A binder for this site on the Trk system potassium uptake protein TrkA, from Bacillales, faced two kinds of chemistry at once: a helical patch of leucine, isoleucine and valine to be covered, and a border of acidic, basic and neutral polar groups that would be costly to bury without partners. All structures and changes in binding described here were computed predictions, untested by experiment.

The target sequence was: MELRKKQFLVIGLGRFGTSVSRELYKHGHDVVVVDSDEERVEDADGFTSRAIIADTTHEKTLRSLEPESYDAVIVAIGDHIQESILTTLLLKELGVQKLWVKARNQQHHRVLEKIGADRIIHPELDMGIRIAHSLDSDKVIDYVEISVDHSIVELVATKKIAGKTLAKLNIRKRYKCNVLGIKSGENLTITPMPDDMLSAGDVLIVLGGNRDLKKLESDLL

The starting design, an 84-residue minibinder, was: GEEEERERRRDALMEFIRRLQKWLSPELYEEAIRRLSDFLRRNPNASLEELERFLRDLRREMMRQAEPEKRNKRILKRRAGGYL

Here is the predicted structure of the unmutated complex.
């Protein structure tokens, strides 16, 4: 598969904007970053293609960045909801095709929907949900929401199922869940076979409905 | 000049966004922003005068919907002390 170098504009260099910029740059993309804070822009020099001190609530300034030419524009303005709204309005006026915007709260989210942002991001809320699910159970190591009703969960195999094969447990039929992988220490088996045997402390990577996953955890772990 | 007009345009937009959030229900505010977004997209070359006229008209419409005209029949609430 051939890697395609892309171009991104990131507006706002708070923690989220900085993290996104750094990762995109690390992956070899062109990343232009903008913030009105001179210190933040200077700190970004090492992980961006170009860092610009600017106030994006001014249409002339946004137009000069040619934002419609980027593969995506990310608005990561965190604390200044009105600036986020105006910047987003102006970007839509300028014809940006792929516009992802960080939302501070539900009202902000709904406003961004009405403007036509293509994706609205809640980084703190999303991570909080992930952490809370991990703390809710001693047997859940990690959690990724796939949809409202379906998730991927990392579950610790207990003595209750140690020494049994996947075929014997028959998790797919009994619980309507799919075991995607097994971690044994540092080793990961991505396509486990029916005769693969579980040891206590192995970590099962399981996809299923949220109710089914809870039943699986309760019955077998 | 052009620079002064652009500064006034930004100021008008920021004041509209900030002020109406203070005065409107969430639903009406969201609708006001949607209409502003549509205007800006459909009128990329609008003059400052045209923008200011649009903002005034939109503000008037939203404020009217925020306090919709009701018939003169109201249920009066009686309280100790007689204040309503």
């Amino acid at each position: 598969m051939e890697l395609r170098k892309k171009q991104f504009l990131v507006i706002g260099l708070g923690r989220f904007g900085t993290s996104v910029s750094r990762e995109l740059y690390k992956h070899g993309h062109d990343v232009v970053v903008v913030d009105s804070d001179e210190e933040r822009v200077e700190d970004a020099d090492g992980f961006t293609s170009r860092a610009i001190i600017a106030d994006t609530t001014h249409e002339k300034t946004l137009r000069s960045l040619e934002p419609e030419s980027y593969d995506a524009v990310i608005v990561a303005i965190g604390d200044h909801i009105q600036e986020s709204i105006l910047t987003t309005l102006l970007l839509k006026e300028l014809g940006v095709q792929k516009l992802w915007v960080k939302a501070r709260n539900q009202q902000h989210h709904r406003v961004l929907e009405k403007i036509g942002a293509d994706r609205i991001i809640h980084p703190e809320l999303d991570m909080g949900i992930r952490i809370a699910h991990s703390l809710d159970s001693d047997k859940v190591i990690d959690y990724v929401e796939i949809s409202v009703d379906h998730s991927i969960v990392e579950l610790v195999a207990t003595k209750k199922i140690a020494g049994k094969t996947l075929a014997k447990l028959n998790i797919r039929k009994r619980y309507k869940c799919n075991v995607l992988g097994i971690k044994s220490g540092e080793n990961l088996t991505i396509t486990p076979m029916p005769d693969d045997m579980l040891s206590a402390g192995d970590v099962l990577i399981v996809l299923g409905g949220n109710r089914d996953l809870k039943k699986l955890e309760s019955d077998l772990l | 000049g052009e620079e002064e007009e652009r500064e006034r345009r930004r100021d008008a937009l920021m004041e509209f966004i900030r002020r109406l959030q203070k005065w409107l229900s969430p639903e009406l505010y969201e609708e006001a922003i949607r209409r502003l977004s549509d205007f800006l997209r459909r009128n990329p070359n609008a003059s400052l005068e045209e923008l200011e006229r649009f903002l005034r008209d939109l503000r008037r419409e939203m404020m009217r919907q925020a306090e919709p005209e009701k018939r003169n029949k109201r249920i009066l609430k009686r309280r100790a002390g007689g204040y309503l």

The binder met the site with two helices. Its residues discussed here are numbered below 50, and the target's above 50. Each candidate was made from the best design so far, the parent sequence, and compared with it.

The first candidate carried R6Y/Y29F/P44R. Binder Arg6 had lain against the like-charged target Lys60, Tyr29 had touched Val111, and Pro44 had grazed Glu93. Predicted binding was much weaker. Tyr6 rested on Glu59 and Lys60, Phe29 on Ile85 and Val111, and Arg44 on Glu93, contacts that did not explain the loss.

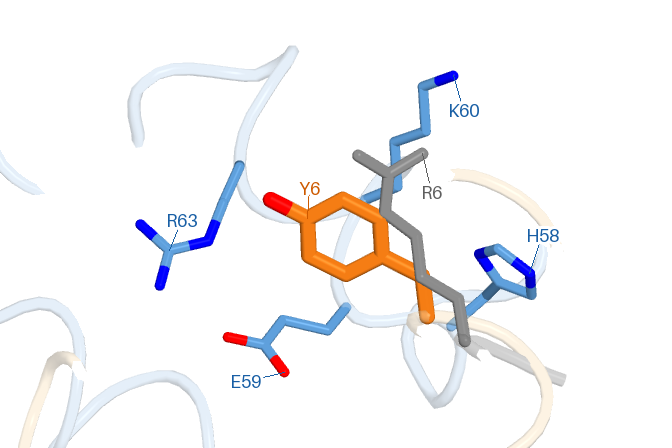
R6Y is shown near target His58, Glu59, Lys60 and Arg63, with the old side chain gray, the new one orange and target residues blue. The close-ups each come from a single predicted structure, whose polar contacts are dashed; a bond that most other predictions lack is treated as absent in the text.

In R6Y/R34E/R41Q, each replaced arginine had touched a target lysine: Lys60, Lys114 and Lys92, respectively. This candidate was predicted to bind more tightly and became the parent sequence. Tyr6 lay on Glu59 and Lys60, Glu34 formed a salt bridge with Lys114, and Gln41 stayed against Lys92. Binder Glu3 also paired with Lys60. Less positive charge facing the lysines probably helped, although no single mutation could be credited.

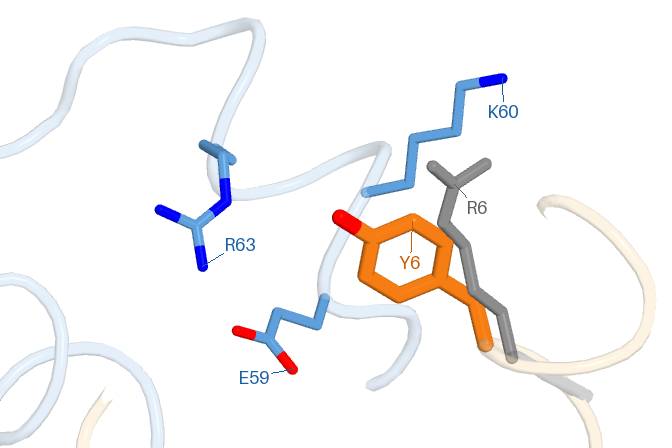
R6Y is shown with target Glu59, Lys60 and Arg63.

Y29W/L36V altered the second helix, where Tyr29 had contacted target Val111 and Leu36 had covered Leu89. Predicted affinity was far lower. Trp29 reached Ile85, Gln107 and Val111, but the shorter Val36 scarcely met Leu89. Among other shifts, binder Arg10 lost its salt bridge to Asp55. Adding bulk at one point and removing it at another may have unsettled the fit.

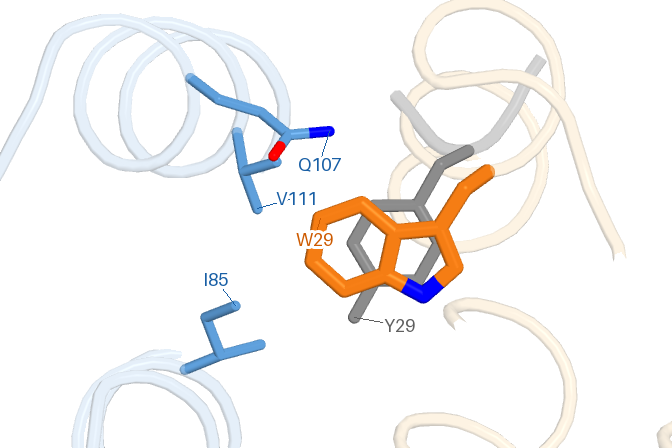
Y29W is shown with target Ile85, Gln107 and Val111.

R9H/L36W/L40K replaced an arginine paired with target Glu59 and two leucines resting on Leu89, of which Leu40 also touched Glu93. Predicted binding was much weaker, and no reliable bound arrangement emerged. A bulky ring and a charged amine were plausibly poor neighbours for the nonpolar Leu89.

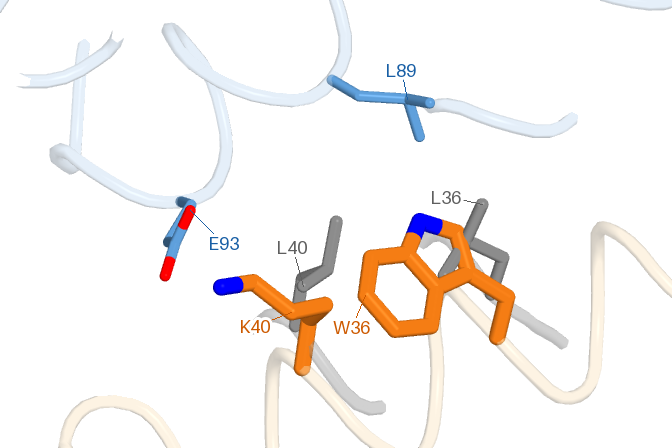
L40K and L36W are overlaid on the parent's pose beside target Leu89 and Glu93.

L13I/R18Q fell in the first helix, where Leu13 had lain against target Leu86 and Arg18 against Gln82. The candidate was predicted to bind far more weakly. Ile13 still touched Leu86, and Gln18 gained a hydrogen bond to Gln82, but the bridge from binder Arg10 to Asp55 disappeared, as did packing of Tyr6 on Lys60 and Ile33 on Ile85. Isoleucine branches close to the backbone and may have shifted the helix, though its effect was not isolated.

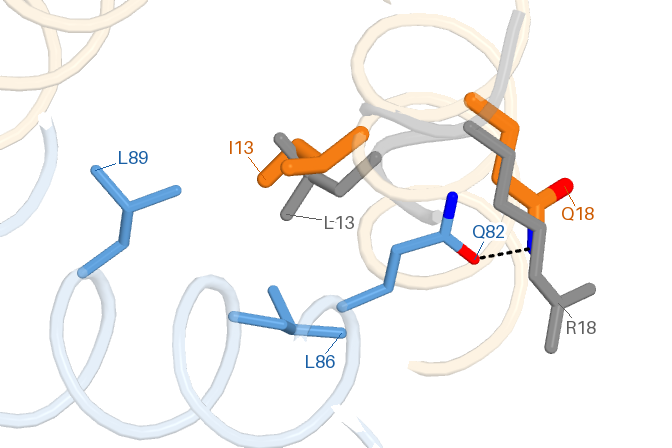
L13I and R18Q are shown with target Gln82, Leu86 and Leu89.

Next came R10D/E34Q/L36M. Binder Arg10 had bridged to target Asp55, hydrogen-bonded to Thr57 and leaned on His58, while Glu34 had paired with Lys114 and Leu36 had touched Leu89. Predicted affinity was much lower, with no dependable model of the complex. Placing a carboxylate opposite Asp55 probably turned attraction into repulsion, and neutral Gln34 could not supply the other salt bridge.

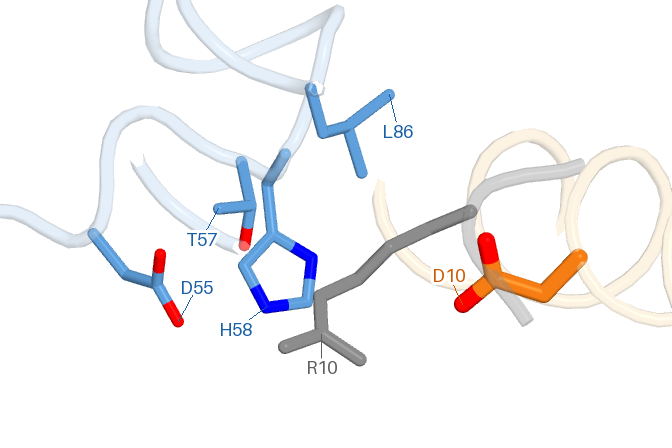
R10D is overlaid on the parent's pose beside target Asp55, Thr57, His58 and Leu86.

Y6E/Q21T/Y29Q exchanged the tyrosine on target Glu59 and Lys60, the glutamine hydrogen-bonded to Gln82, and the tyrosine on Val111. Predicted binding was far weaker, and the binder's placement was uncertain. Losing both aromatic rings may have removed too much packing surface.

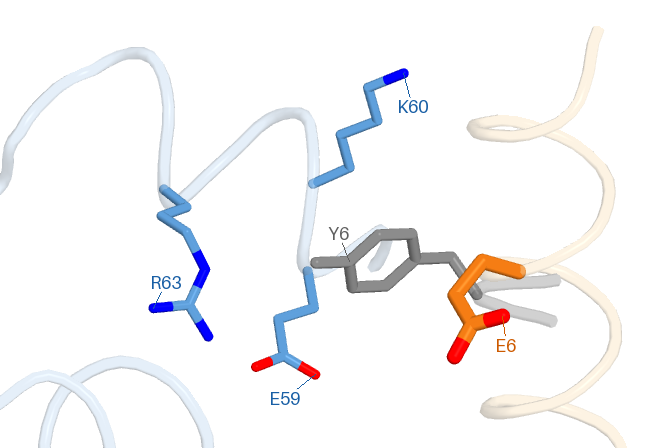
Y6E is overlaid on the parent's pose beside target Glu59, Lys60 and Arg63.

Before Y6D/I33W/Q41K, binder Tyr6 had covered target Glu59 and Lys60, Ile33 had nestled among Ile85, Val111 and Ile115, and Gln41 had touched Lys92. This combination was predicted to bind much more weakly and could not be positioned with confidence. Tryptophan was perhaps too large for the aliphatic cluster, and Lys41 may have repelled Lys92.

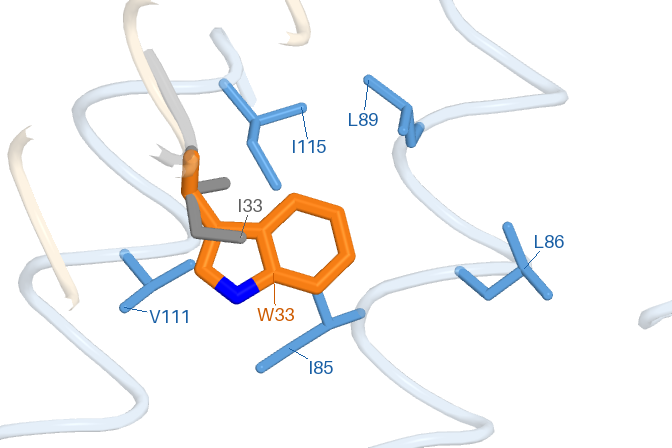
I33W is shown with target Ile85, Leu86, Leu89, Val111 and Ile115.

D11E/L20M/P44R changed two binder residues without lasting target contacts, together with the loop proline that grazed target Glu93. Predicted affinity was higher, and all three mutations entered the parent sequence. Glu11 and Met20 still made no persistent contact, whereas Arg44 lay along Glu93 and hydrogen-bonded to its backbone. Binder Arg9 also formed a salt bridge with Glu93, so fuller engagement of that residue was a plausible cause. Both R6Y and P44R had now appeared in improved candidates, which cast suspicion on Y29F in the first.

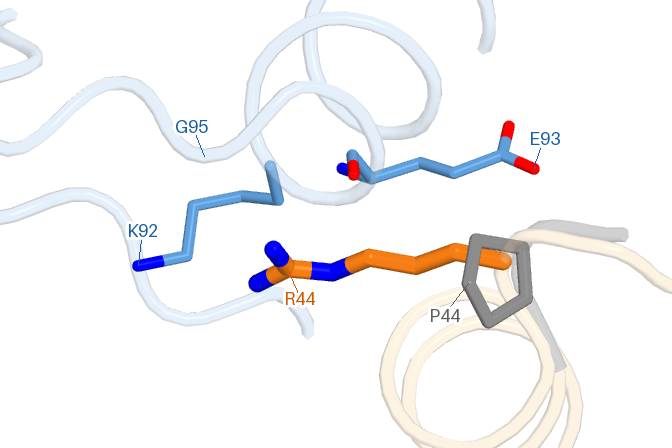
P44R is shown with target Lys92, Glu93 and Gly95.

L13M/E34G/R44N replaced the leucine on target Leu86, a glutamate that now touched Lys114 without a salt bridge, and the arginine at Glu93. Predicted binding was essentially unchanged. Met13 kept the Leu86 contact, while Gly34 only brushed Lys114 and Asn44 only brushed Arg63 and Glu93. Either those edge contacts mattered little or methionine offset their loss. The parent sequence was retained.

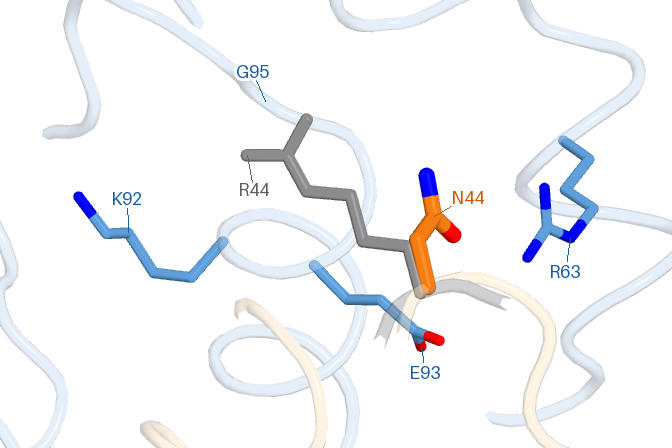
R44N is shown with target Arg63, Lys92, Glu93 and Gly95.

For E7Q/I17V, the original Glu7 had hydrogen-bonded to target His58, and Ile17 had touched Gln82, Ile85, Leu86 and Leu89. Predicted affinity was lower. Gln7 hardly reached His58, Val17 kept only Gln82 and Ile85, and binder Leu36 lost contact with Leu89. Thinner coverage of the target leucines and the missing hydrogen bond could each have contributed.

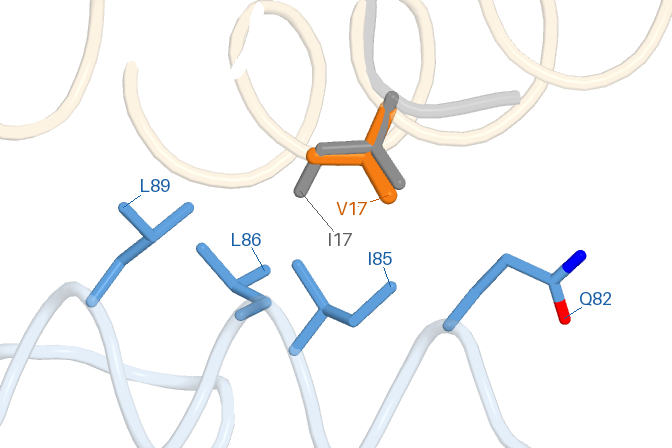
I17V is shown with target Gln82, Ile85, Leu86 and Leu89.

E30D/S37D/L40I ran along the second helix. Binder Glu30 had paired with target Arg110, Ser37 had hydrogen-bonded to the Ile115 backbone, and Leu40 had touched Leu89 and Glu93. The candidate was predicted to bind far more weakly, and its bound geometry remained unresolved. A charged aspartate cannot donate a hydrogen bond as serine does, and the shorter Asp30 may have struggled to reach Arg110.

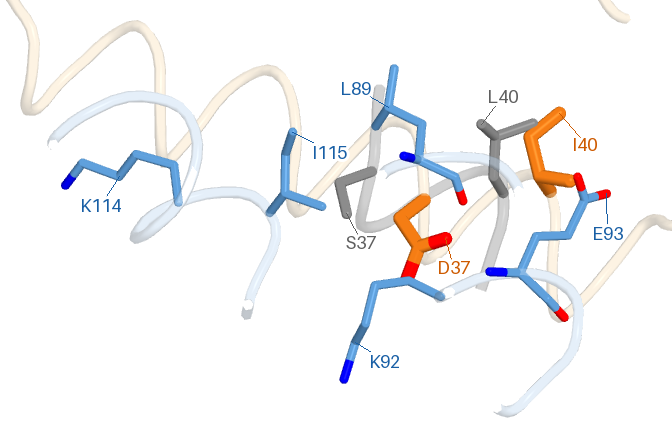
S37D and L40I are overlaid on the parent's pose beside target Leu89, Lys92, Glu93, Lys114 and Ile115.

L13K/N45G replaced the leucine resting on target Leu86 and a loop asparagine with no regular target partner. Predicted binding was stronger, and this candidate became the parent sequence. Lys13 preserved the Leu86 contact and added a salt bridge to Glu59, while Gly45 stayed out of the interface and binder Arg9 lost its bridge to Glu93. Lysine probably suited this boundary because its hydrocarbon stem could cover leucine while its amine reached the acid, although a contribution from the glycine could not be excluded.

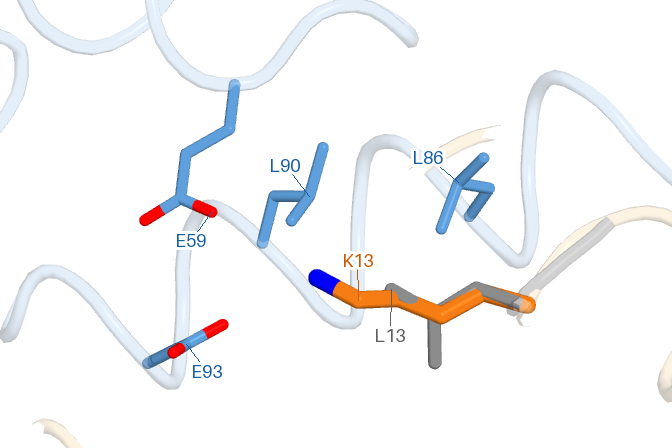
L13K is shown with target Glu59, Leu86, Leu90 and Glu93.

R18Y/Y29L/Q41W affected an arginine that brushed target Gln82, the tyrosine on Ile85 and Val111, and the glutamine on Lys92. Predicted affinity was much lower. Tyr18 settled against Gln82, Leu29 touched Gln107 and Val111 but not Ile85, and Trp41 moved to Glu93. Packing of binder Tyr6 on Glu59, Ser37 on Ile115 and Leu40 on Glu93 was lost, suggesting that the new shapes disturbed the seating of both helices.

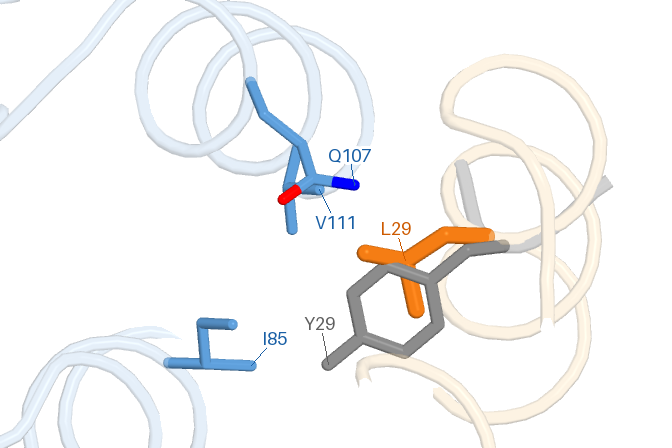
Y29L is shown with target Ile85, Gln107 and Val111.

R10L/K13H/Q41E replaced the arginine engaging target Asp55, Thr57 and His58, the lysine spanning Leu86 and Glu59, and the glutamine on Lys92. Predicted binding was far weaker, and no trustworthy complex was obtained. Neither leucine nor a largely neutral histidine was likely to sustain the salt bridges to Asp55 and Glu59.

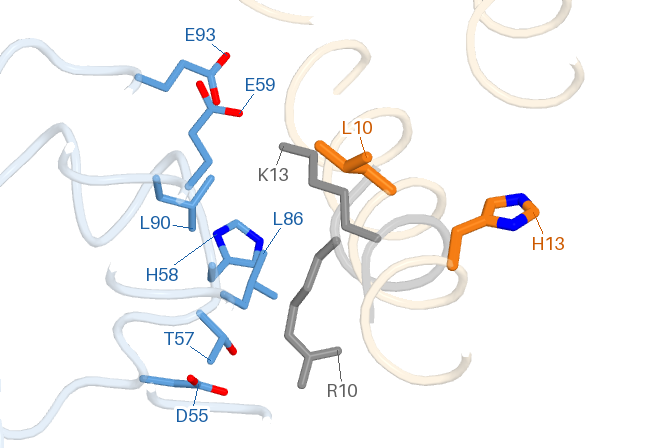
R10L and K13H are overlaid on the parent's pose beside target Asp55, Thr57, His58, Glu59, Leu86, Leu90 and Glu93.

The best design overall thus combined R6Y/R34E/R41Q, D11E/L20M/P44R and L13K/N45G. It was predicted to bind much more tightly than the starting design, through a confidently modelled interface.

Its sequence was: GEEEEYERRREAKMEFIRRMQKWLSPELYEEAIERLSDFLQRNRGASLEELERFLRDLRREMMRQAEPEKRNKRILKRRAGGYL

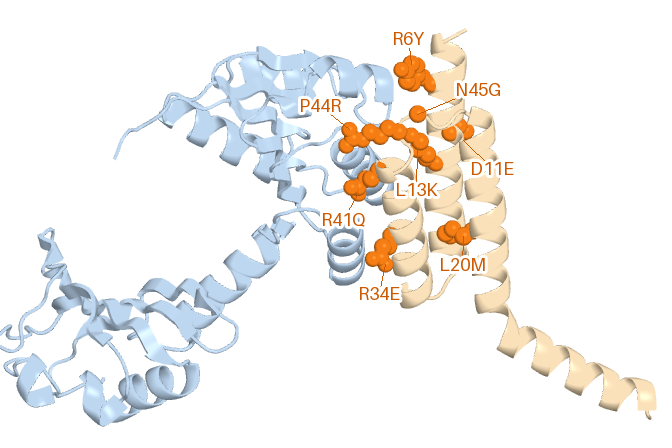
The final complex is shown with the target pale blue, the binder pale orange and side chains that differ from the start as orange spheres.

The predictions favored a closely fitted nonpolar centre, with binder Met14, Ile17, Tyr29, Ile33 and Leu36 covering target Ile85, Leu86, Leu89, Val111 and Ile115. Beside it, they favored long cationic side chains, Arg10 and Lys13, opposite target Asp55 and Glu59. The target's basic border was met by acidic or neutral residues: Glu3 and Tyr6 at Lys60, Glu30 at Arg110, and Gln41 at Lys92. Binder Gln21 and Ser37 supplied hydrogen bonds, while positions 34 and 44 appeared more tolerant.

Because mutations always came in groups, these preferences remained inferences. The changes to avoid, on the predicted evidence, were replacing binder Arg10 or Tyr29, resizing Ile17, Ile33 or Leu36, putting charge at positions 37 or 40, and facing the target's lysines with more positive charge.